# Mutating a minibinder against a Roadblock/LAMTOR2 domain protein

The starting design was an 87-residue minibinder that laid two helices across the loops and strands of a Roadblock/LAMTOR2 domain-containing protein from Ammoniphilus oxalaticus.

Target sequence: MVLLDEPIASVAVSRSNGSGDMNLNLLASFKDEATKAMFKEAITSAKKGVSKFAQTMPDYDVMIKYKGGLPIHAIHLWLGEKNERSVLVYMTEDQEAFLTTSKATNQLRKVLLEEERN

Starting binder sequence: SIEERFQRKKRPLLEKARRLYAPLKREYEAAMRAVARNYGGEEGERLSQEVLQEMVRGQIPLMRPVMKELRRLYREKEEEEEAEERQ

Co-folded model of the target and the binder:
């Protein structure tokens, strides 16, 4: 899945309110390099695939804010179970689905489920 | 080279993206300054979140075409790199 190869200023996450729109009531906004790198790797390692989840409501909305006056990337996330793949879709009219690695799912679960407990 | 062609095509698309985004970013920054000048406490925080919400919601449809072009360009580069690797 494509992200710009420009520096990332922050990654913001919210619970989704549905496909095609961004929920701006944020759970968290991450600025630390380790968490930004985890999201970047999870997204850029995701490969185009078929998704059975495309007709369900996304679990999370992910917002990638770049440095340097570039627009954001807005992404719907269906978070998989442990050791499964997650689904990513650009928040556009483009219906292309991308499947994460299972490693990426486990990393995303660790960060996102921790944020929901706090 | 694949990389050189990619960078040559990417540069004008990034510049277009910055140009399209700049007026929306300026509106957002001006609105945030107005909130900071005129409101504090819980009301200031609520209004700041509303300003952010409007900016993000507005930029998605505005930027969709150029971001789609950028995604296509990155995919073409990846396909060319994969094809070269197989040789």
């Amino acid at each position: 899945m494509v992200l710009l190869d420009e520096p990332i200023a922050s990654v913001a996450v919210s619970r989704s309110n549905g496909s095609g729109d961004m929920n701006l009531n944020l759970l968290a906004s991450f600025k630390d390099e380790a968490t930004k790198a985890m999201f970047k790797e999870a997204i850029t390692s995701a490969k185009k695939g078929v998704s059975k989840f495309a007709q369900t409501m996304p679990d999370y909305d992910v917002m990638i804010k770049y440095k340097g006056g570039l627009p954001i990337h807005a992404i719907h996330l269906w978070l998989g179970e442990k050791n499964e793949r997650s689904v990513l879709v650009y928040m556009t009219e483009d219906q292309e689905a991308f499947l994460t690695t299972s490693k990426a799912t486990n990393q995303l679960r660790k960060v996102l489920l921790e944020e929901e407990r706090n | 080279s694949i990389e050189e062609r990619f960078q040559r095509k990417k540069r004008p698309l990034l510049e277009k993206a910055r140009r399209l985004y700049a007026p929306l970013k300026r509106e957002y920054e001006a609105a945030m300054r107005a909130v900071a000048r005129n409101y504090g406490g819980e009301e200031g925080e609520r209004l700041s979140q509303e300003v952010l919400q409007e900016m993000v919601r507005g930029q998605i449809p505005l930027m969709r075409p150029v971001m789609k072009e950028l995604r296509r360009l990155y995919r073409e580069k990846e396909e060319e790199e994969e094809a070269e690797e197989r040789q």

On binder helix 1, L14 rested against target L4, while A17, R18 and Y21 lined the target's G69–P71 loop. On helix 2, V56, I60, M63 and M67 covered a largely hydrophobic surface that included target M22, P71–A74 and M91. Salt bridges, such as binder R57 to target D21, added polar contact.

All structures here, and every gain, loss or tie in binding, were computed rather than measured. Each step mutated the incumbent, the best binder design up to that point.

## Step 1: E85A

The modeled complex suggested that E85A left binding about where it was in the starting design. Neither side chain made steady contact with the target. The salt bridges from binder R71 and R75 to target D94 and E96 disappeared, so they may have mattered little. The starting design remained the incumbent.

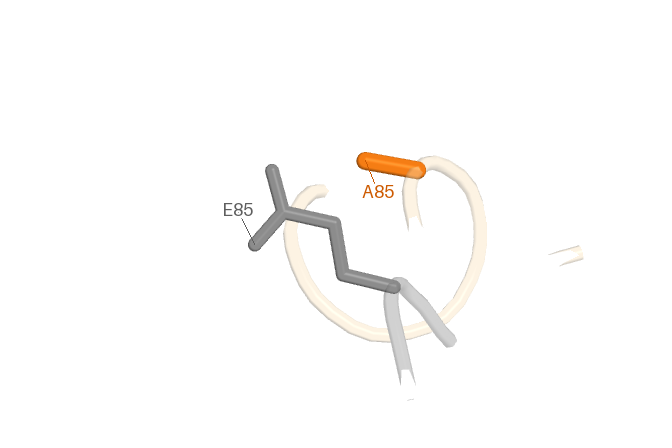
Close-up of E85A, with the old side chain gray and the new one orange; target residues, blue in close-ups, were too distant to be drawn. In every panel, a dashed line is a polar contact in that particular model; the discussion ignores those that don't recur across predictions.

## Step 2: Q59W and R75H

With Q59W and R75H made, predicted binding was compromised, and both were dropped. Binder Q59 had leaned on target I72, while R75 had paired with target E96 near the like-charged K48. The mutant could not be placed reliably, leaving the cause open.

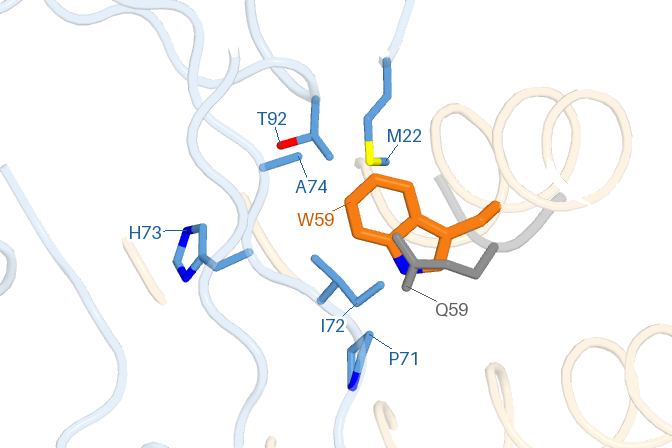
Q59W among target M22, P71, I72, H73, A74 and T92.

## Step 3: L14K and R18F

With L14K and R18F in place, the binder was expected to bind worse than the incumbent. The original side chains had touched target L4 and L70, respectively, and no trustworthy complex emerged without them. A charged lysine may have suited the target's leucine poorly, though its effect was not isolated.

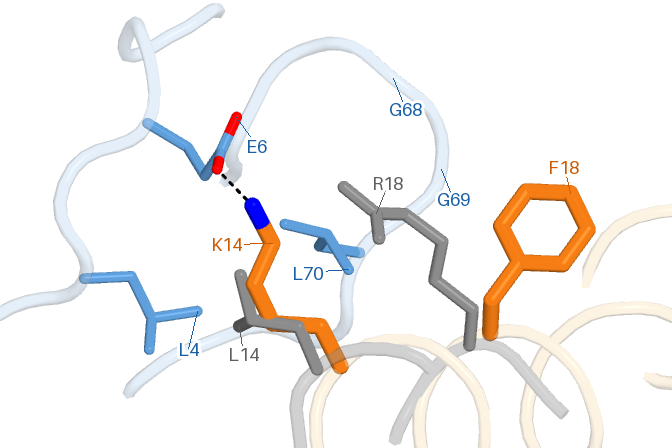
L14K and R18F beside target L4, E6 and G68–L70.

## Step 4: R18H and Y74D

Introducing R18H and Y74D lowered predicted binding, so the incumbent stood. Binder R18 had lain against target L70, and Y74 against target V2. Both replacements were shorter, and aspartate offers little to a valine, but the mutant's position was too uncertain to confirm either explanation.

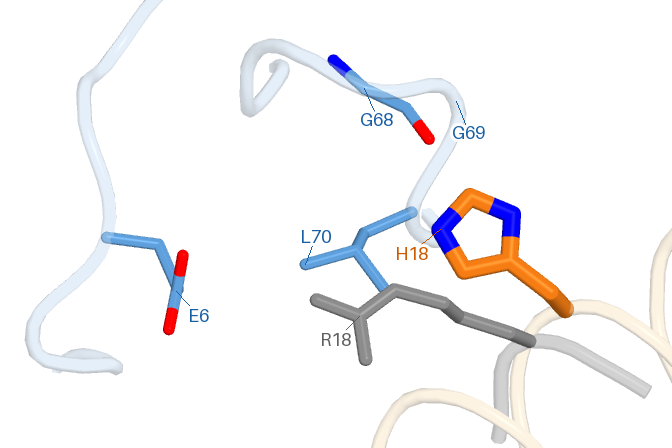
R18H near target E6 and G68–L70.

## Step 5: A17E and R18Q

Modeling suggested that A17E with R18Q loosened binding, and neither was kept. The small binder A17 had fitted against target P71, beside R18 on target L70. A larger, charged glutamate might have been hard to accommodate there, although no dependable arrangement was found to show it.

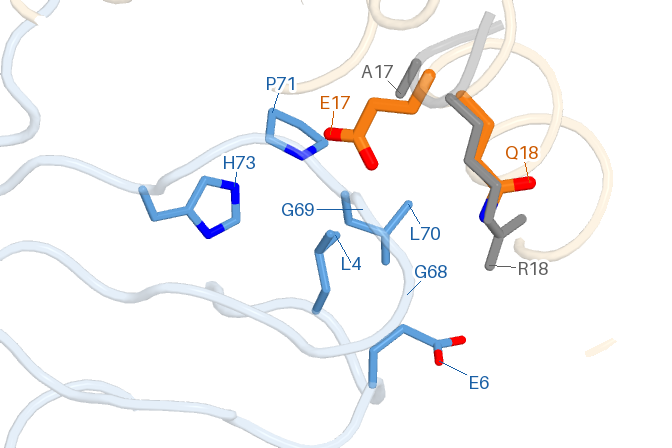
A17E and R18Q with target L4, E6, G68–P71 and H73.

## Step 6: Y21N

Once Y21N was made, predicted binding was greatly improved, and this design became the incumbent. Tyrosine had simply rested on target G69, L70 and P71. Asparagine kept the P71 contact and hydrogen-bonded to the backbone of G69 and L70. Elsewhere, binder L52 reached target L24 and binder M63 reached target L4, while binder R75 left its charged neighbors. A compact polar side chain probably let the binder settle against this loop better than a bulky one.

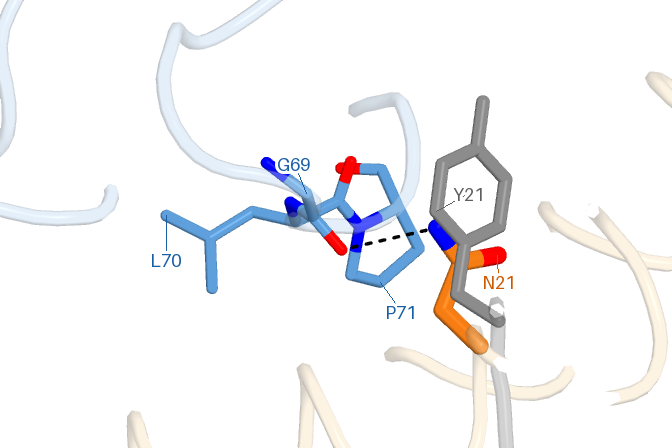
Y21N against target G69, L70 and P71.

## Step 7: K10R and Y74H

Carrying K10R and Y74H, the binder was predicted to bind about as well as the incumbent, which stayed. Binder R10 moved its salt bridge from target D5 to E6 and hydrogen-bonded to the D5 backbone. Binder H74 still touched target V2. Both looked like exchanges of comparable contacts.

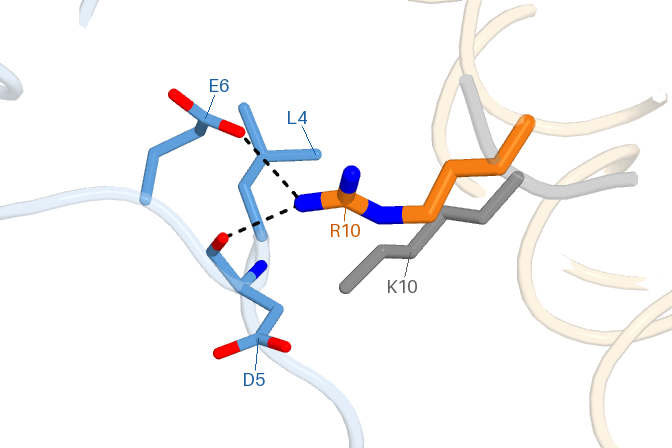
K10R beside target L4, D5 and E6.

## Step 8: N21G and L62Y

Introducing N21G and L62Y sharply lowered computed binding, and the pair was discarded. Glycine gave up the asparagine's hydrogen bonds and packing on the target's G69–P71 loop, whereas binder Y62 touched target P71 as leucine had. Losing the side chain at position 21 seemed the likelier cause, but it was not tested alone.

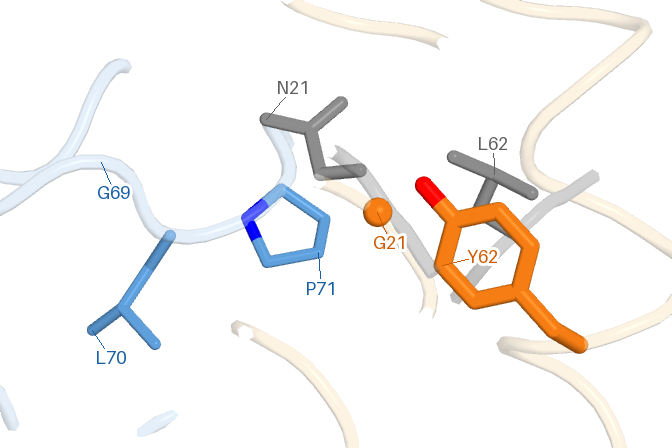
N21G and L62Y around target G69, L70 and P71.

## Step 9: K25M

The modeled complex pointed to looser binding with K25M, so lysine stayed. Binder K25 had only grazed target G69, and methionine made no lasting contact. The cost may have been indirect: binder N21 lost its hold on target L70 and P71, even as binder Y74 gained hydrogen bonds to target D5.

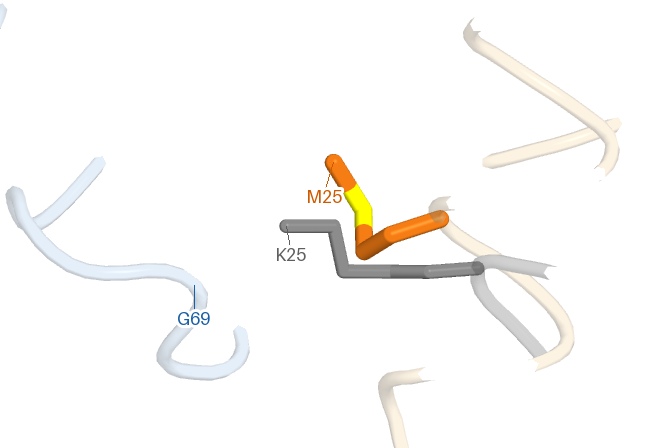
K25M near target G69.

## Step 10: N21T and Q59W

With N21T and Q59W made, predicted binding was severely compromised, and the incumbent held. Both original amides had hydrogen-bonded to target backbone, binder N21 at G69 and L70 and binder Q59 at I72. Branched threonine and bulky tryptophan may have been poor substitutes, though the mutant yielded no reliable complex to inspect.

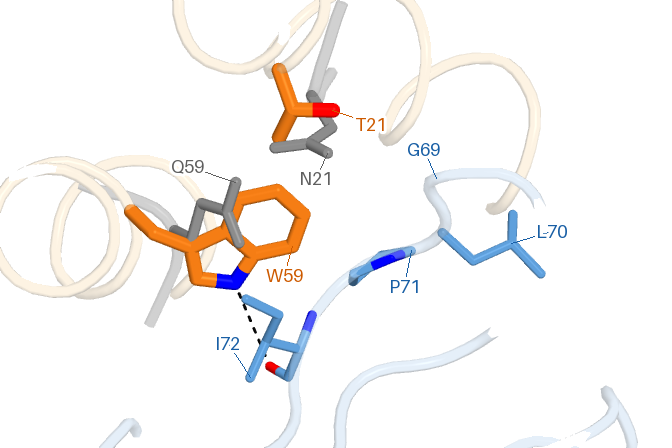
N21T and Q59W along target G69–I72.

## Step 11: N21Q and P65V

With N21Q and P65V in place, expected binding was about the same, and neither was adopted. Binder Q21 lay against target L70 and P71 without the backbone hydrogen bonds, and position 65 had no steady contact either way. Those bonds may have been dispensable, or the valine may have offset their loss.

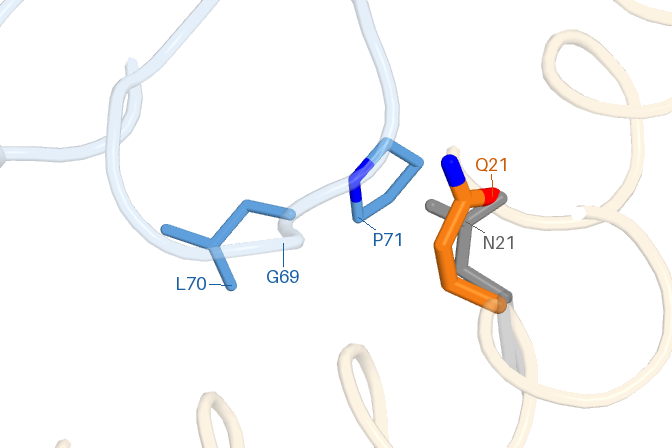
N21Q beside target G69, L70 and P71.

## Step 12: R18K and K25Y

Introducing R18K and K25Y reduced modeled binding below the incumbent's. Binder K18 kept the salt bridge to target E6 and the contact with L70, but lacked arginine's hydrogen bond to the G68 backbone. Binder Y25 found no steady partner, and N21 lost its bond to target L70, as in step 9. Either mutation could have weakened the grip on this loop.

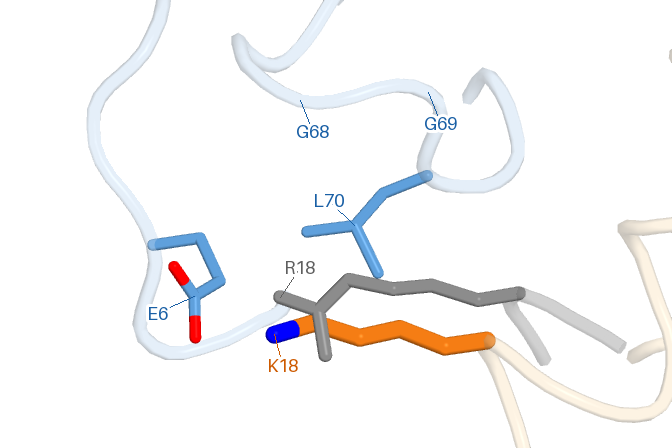
R18K with target E6 and G68–L70.

## Step 13: P61A and P65V

The model suggested that P61A with P65V tightened binding, and both entered the incumbent. Neither position had steady target contact before or after. Nearby, however, binder I60 gained contact with target I72, and binder M63 with target Y66 and I72. Proline interrupts helical hydrogen bonding, so these replacements may have let helix 2 present its hydrophobic face better.

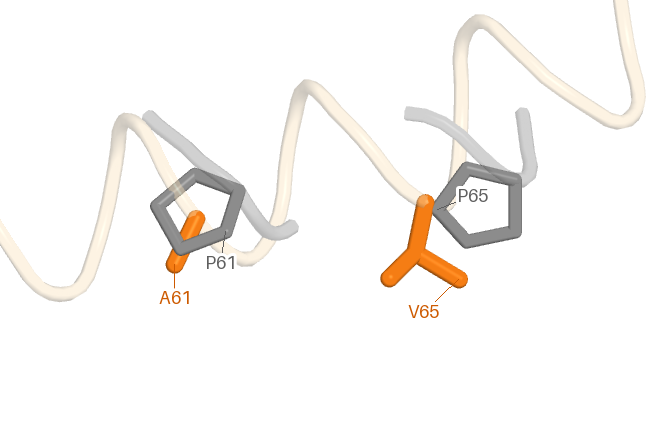
P61A and P65V, with no target residue close enough to be drawn.

## Step 14: R18H and V56Q

When R18H and V56Q were made, predicted binding suffered badly, and both were rejected. Binder H18 touched target G69 and L70 but lost the E6 salt bridge and the G68 hydrogen bond. Binder Q56 lost target M22 and put a polar group beside target L24 and I72. Both changes plausibly contributed.

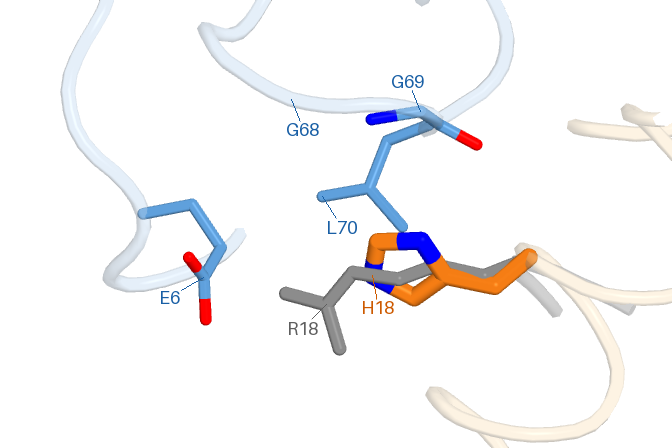
R18H beside target E6 and G68–L70.

## Step 15: L52I and M67W

Bearing L52I and M67W, the binder was expected to bind worse than the incumbent. Binder I52 still met target L24. Binder W67 added target L4 and Y90 to methionine's partners, V2 and H73, while binder M63 lost target I72. The large ring may have disturbed neighboring packing, but the contacts did not clearly explain the decline.

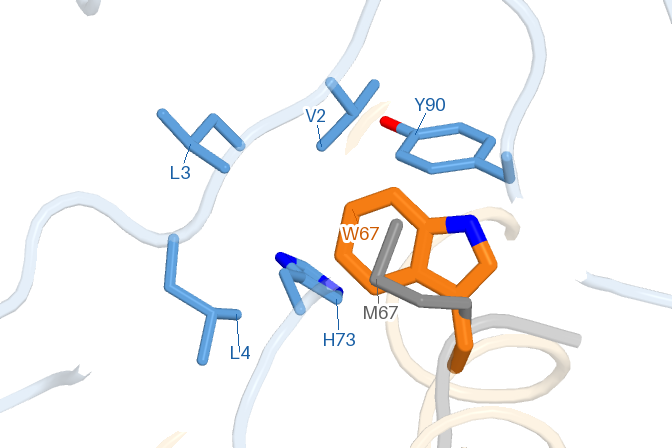
M67W among target V2, L3, L4, H73 and Y90.

## Step 16: A17W and N21Q

Introducing A17W and N21Q cut predicted binding steeply, leaving the incumbent unchanged. Binder W17 spread from target P71 onto L70, while binder Q21 lacked the backbone hydrogen bonds and merely brushed target G69. Since glutamine had been tolerated in step 11, albeit on another background, tryptophan may have wedged helix 1 away from the loop.

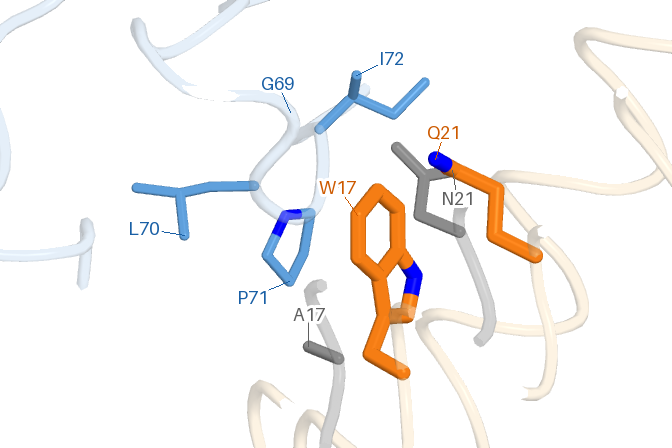
A17W and N21Q against target G69–I72.

## Step 17: R33A

The modeled complex indicated that R33A did little to binding, and it was not carried forward. Neither arginine nor alanine engaged the target steadily from this helix 1 position, consistent with a site outside the interface.

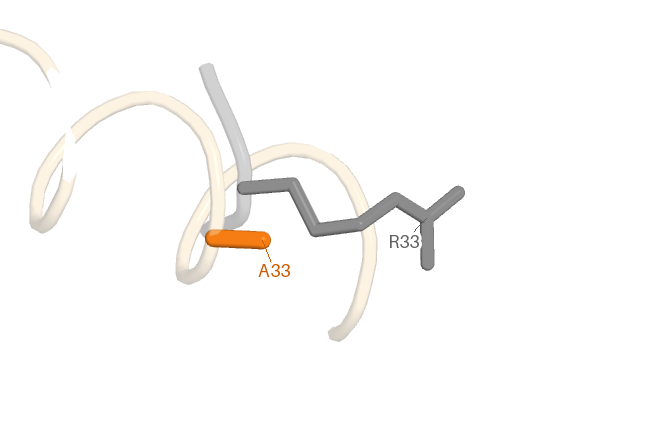
R33A, with no target residue near enough to appear.

## Step 18: N21H

With N21H made, predicted binding was essentially untouched, and asparagine was retained. Histidine hydrogen-bonded to the backbone of target G69 and rested on L70 and P71, without a bond to L70. Its polar ring, smaller than tyrosine's side chain, apparently did much of asparagine's job.

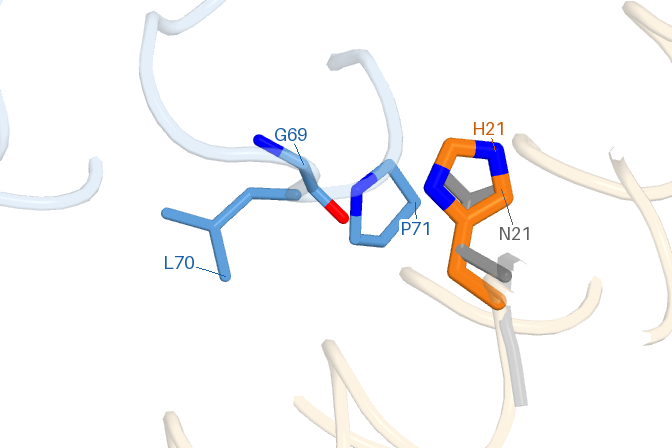
N21H next to target G69, L70 and P71.

## Step 19: M55N and Y74R

With M55N and Y74R in place, the binder was predicted to bind better and became the incumbent. Binder position 55 had no steady target contact in either form, and R74 touched target V2 just as tyrosine had. The contacts did not explain the gain, and neither mutation could be credited alone.

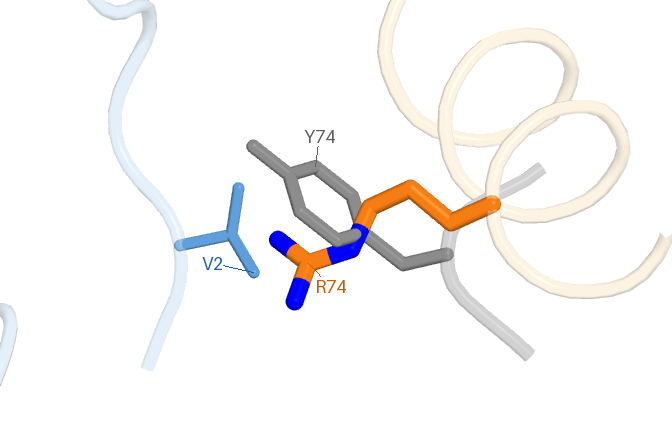
Y74R beside target V2.

## The resulting design

The best design overall carried Y21N, M55N, P61A, P65V and Y74R. It was predicted to bind far better than the starting design, and its interface was modeled with confidence.

Final binder sequence: SIEERFQRKKRPLLEKARRLNAPLKREYEAAMRAVARNYGGEEGERLSQEVLQENVRGQIALMRVVMKELRRLRREKEEEEEAEERQ

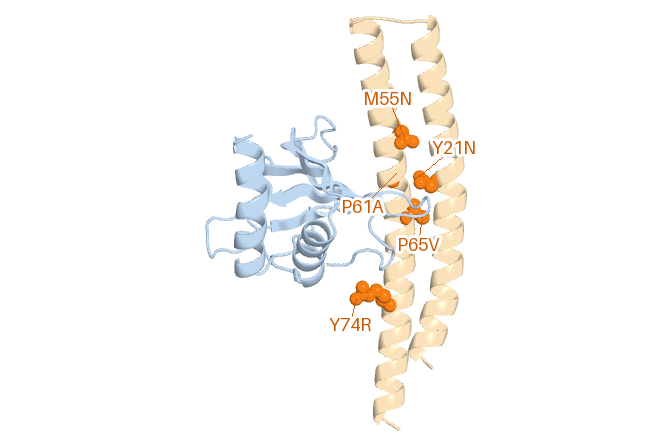
The whole final complex, with the target pale blue, the binder pale orange and the side chains that differ from the start shown as orange spheres.

## What this target wants from a binder

On helix 1, the predictions favored a close, partly polar fit to the target's G68–P71 loop. Binder position 21 did well with asparagine or histidine, both able to hydrogen-bond to its backbone. Binder R18 linked that loop to target E6, a small A17 sat on target P71, and L14 covered target L4 and L70. Every variant that replaced R18, A17 or L14 fared worse, although each carried a second mutation.

On helix 2, the favored designs set hydrophobic L52, V56, I60, L62, M63 and M67 against target V2, L4, M22, L24, P71–A74 and M91. Alongside them, the amides of binder Q53 and Q59 bonded to target backbone, and binder R57 paired with target D21. The predictions also preferred this helix with both prolines, at 61 and 65, replaced.

The clearest things to avoid were tyrosine at binder position 21 and methionine at 25, each isolated by a single mutation. Paired mutations also cast doubt on glycine or threonine at 21, charge or bulk at 17, glutamine at 56, and tryptophan at 59 or 67.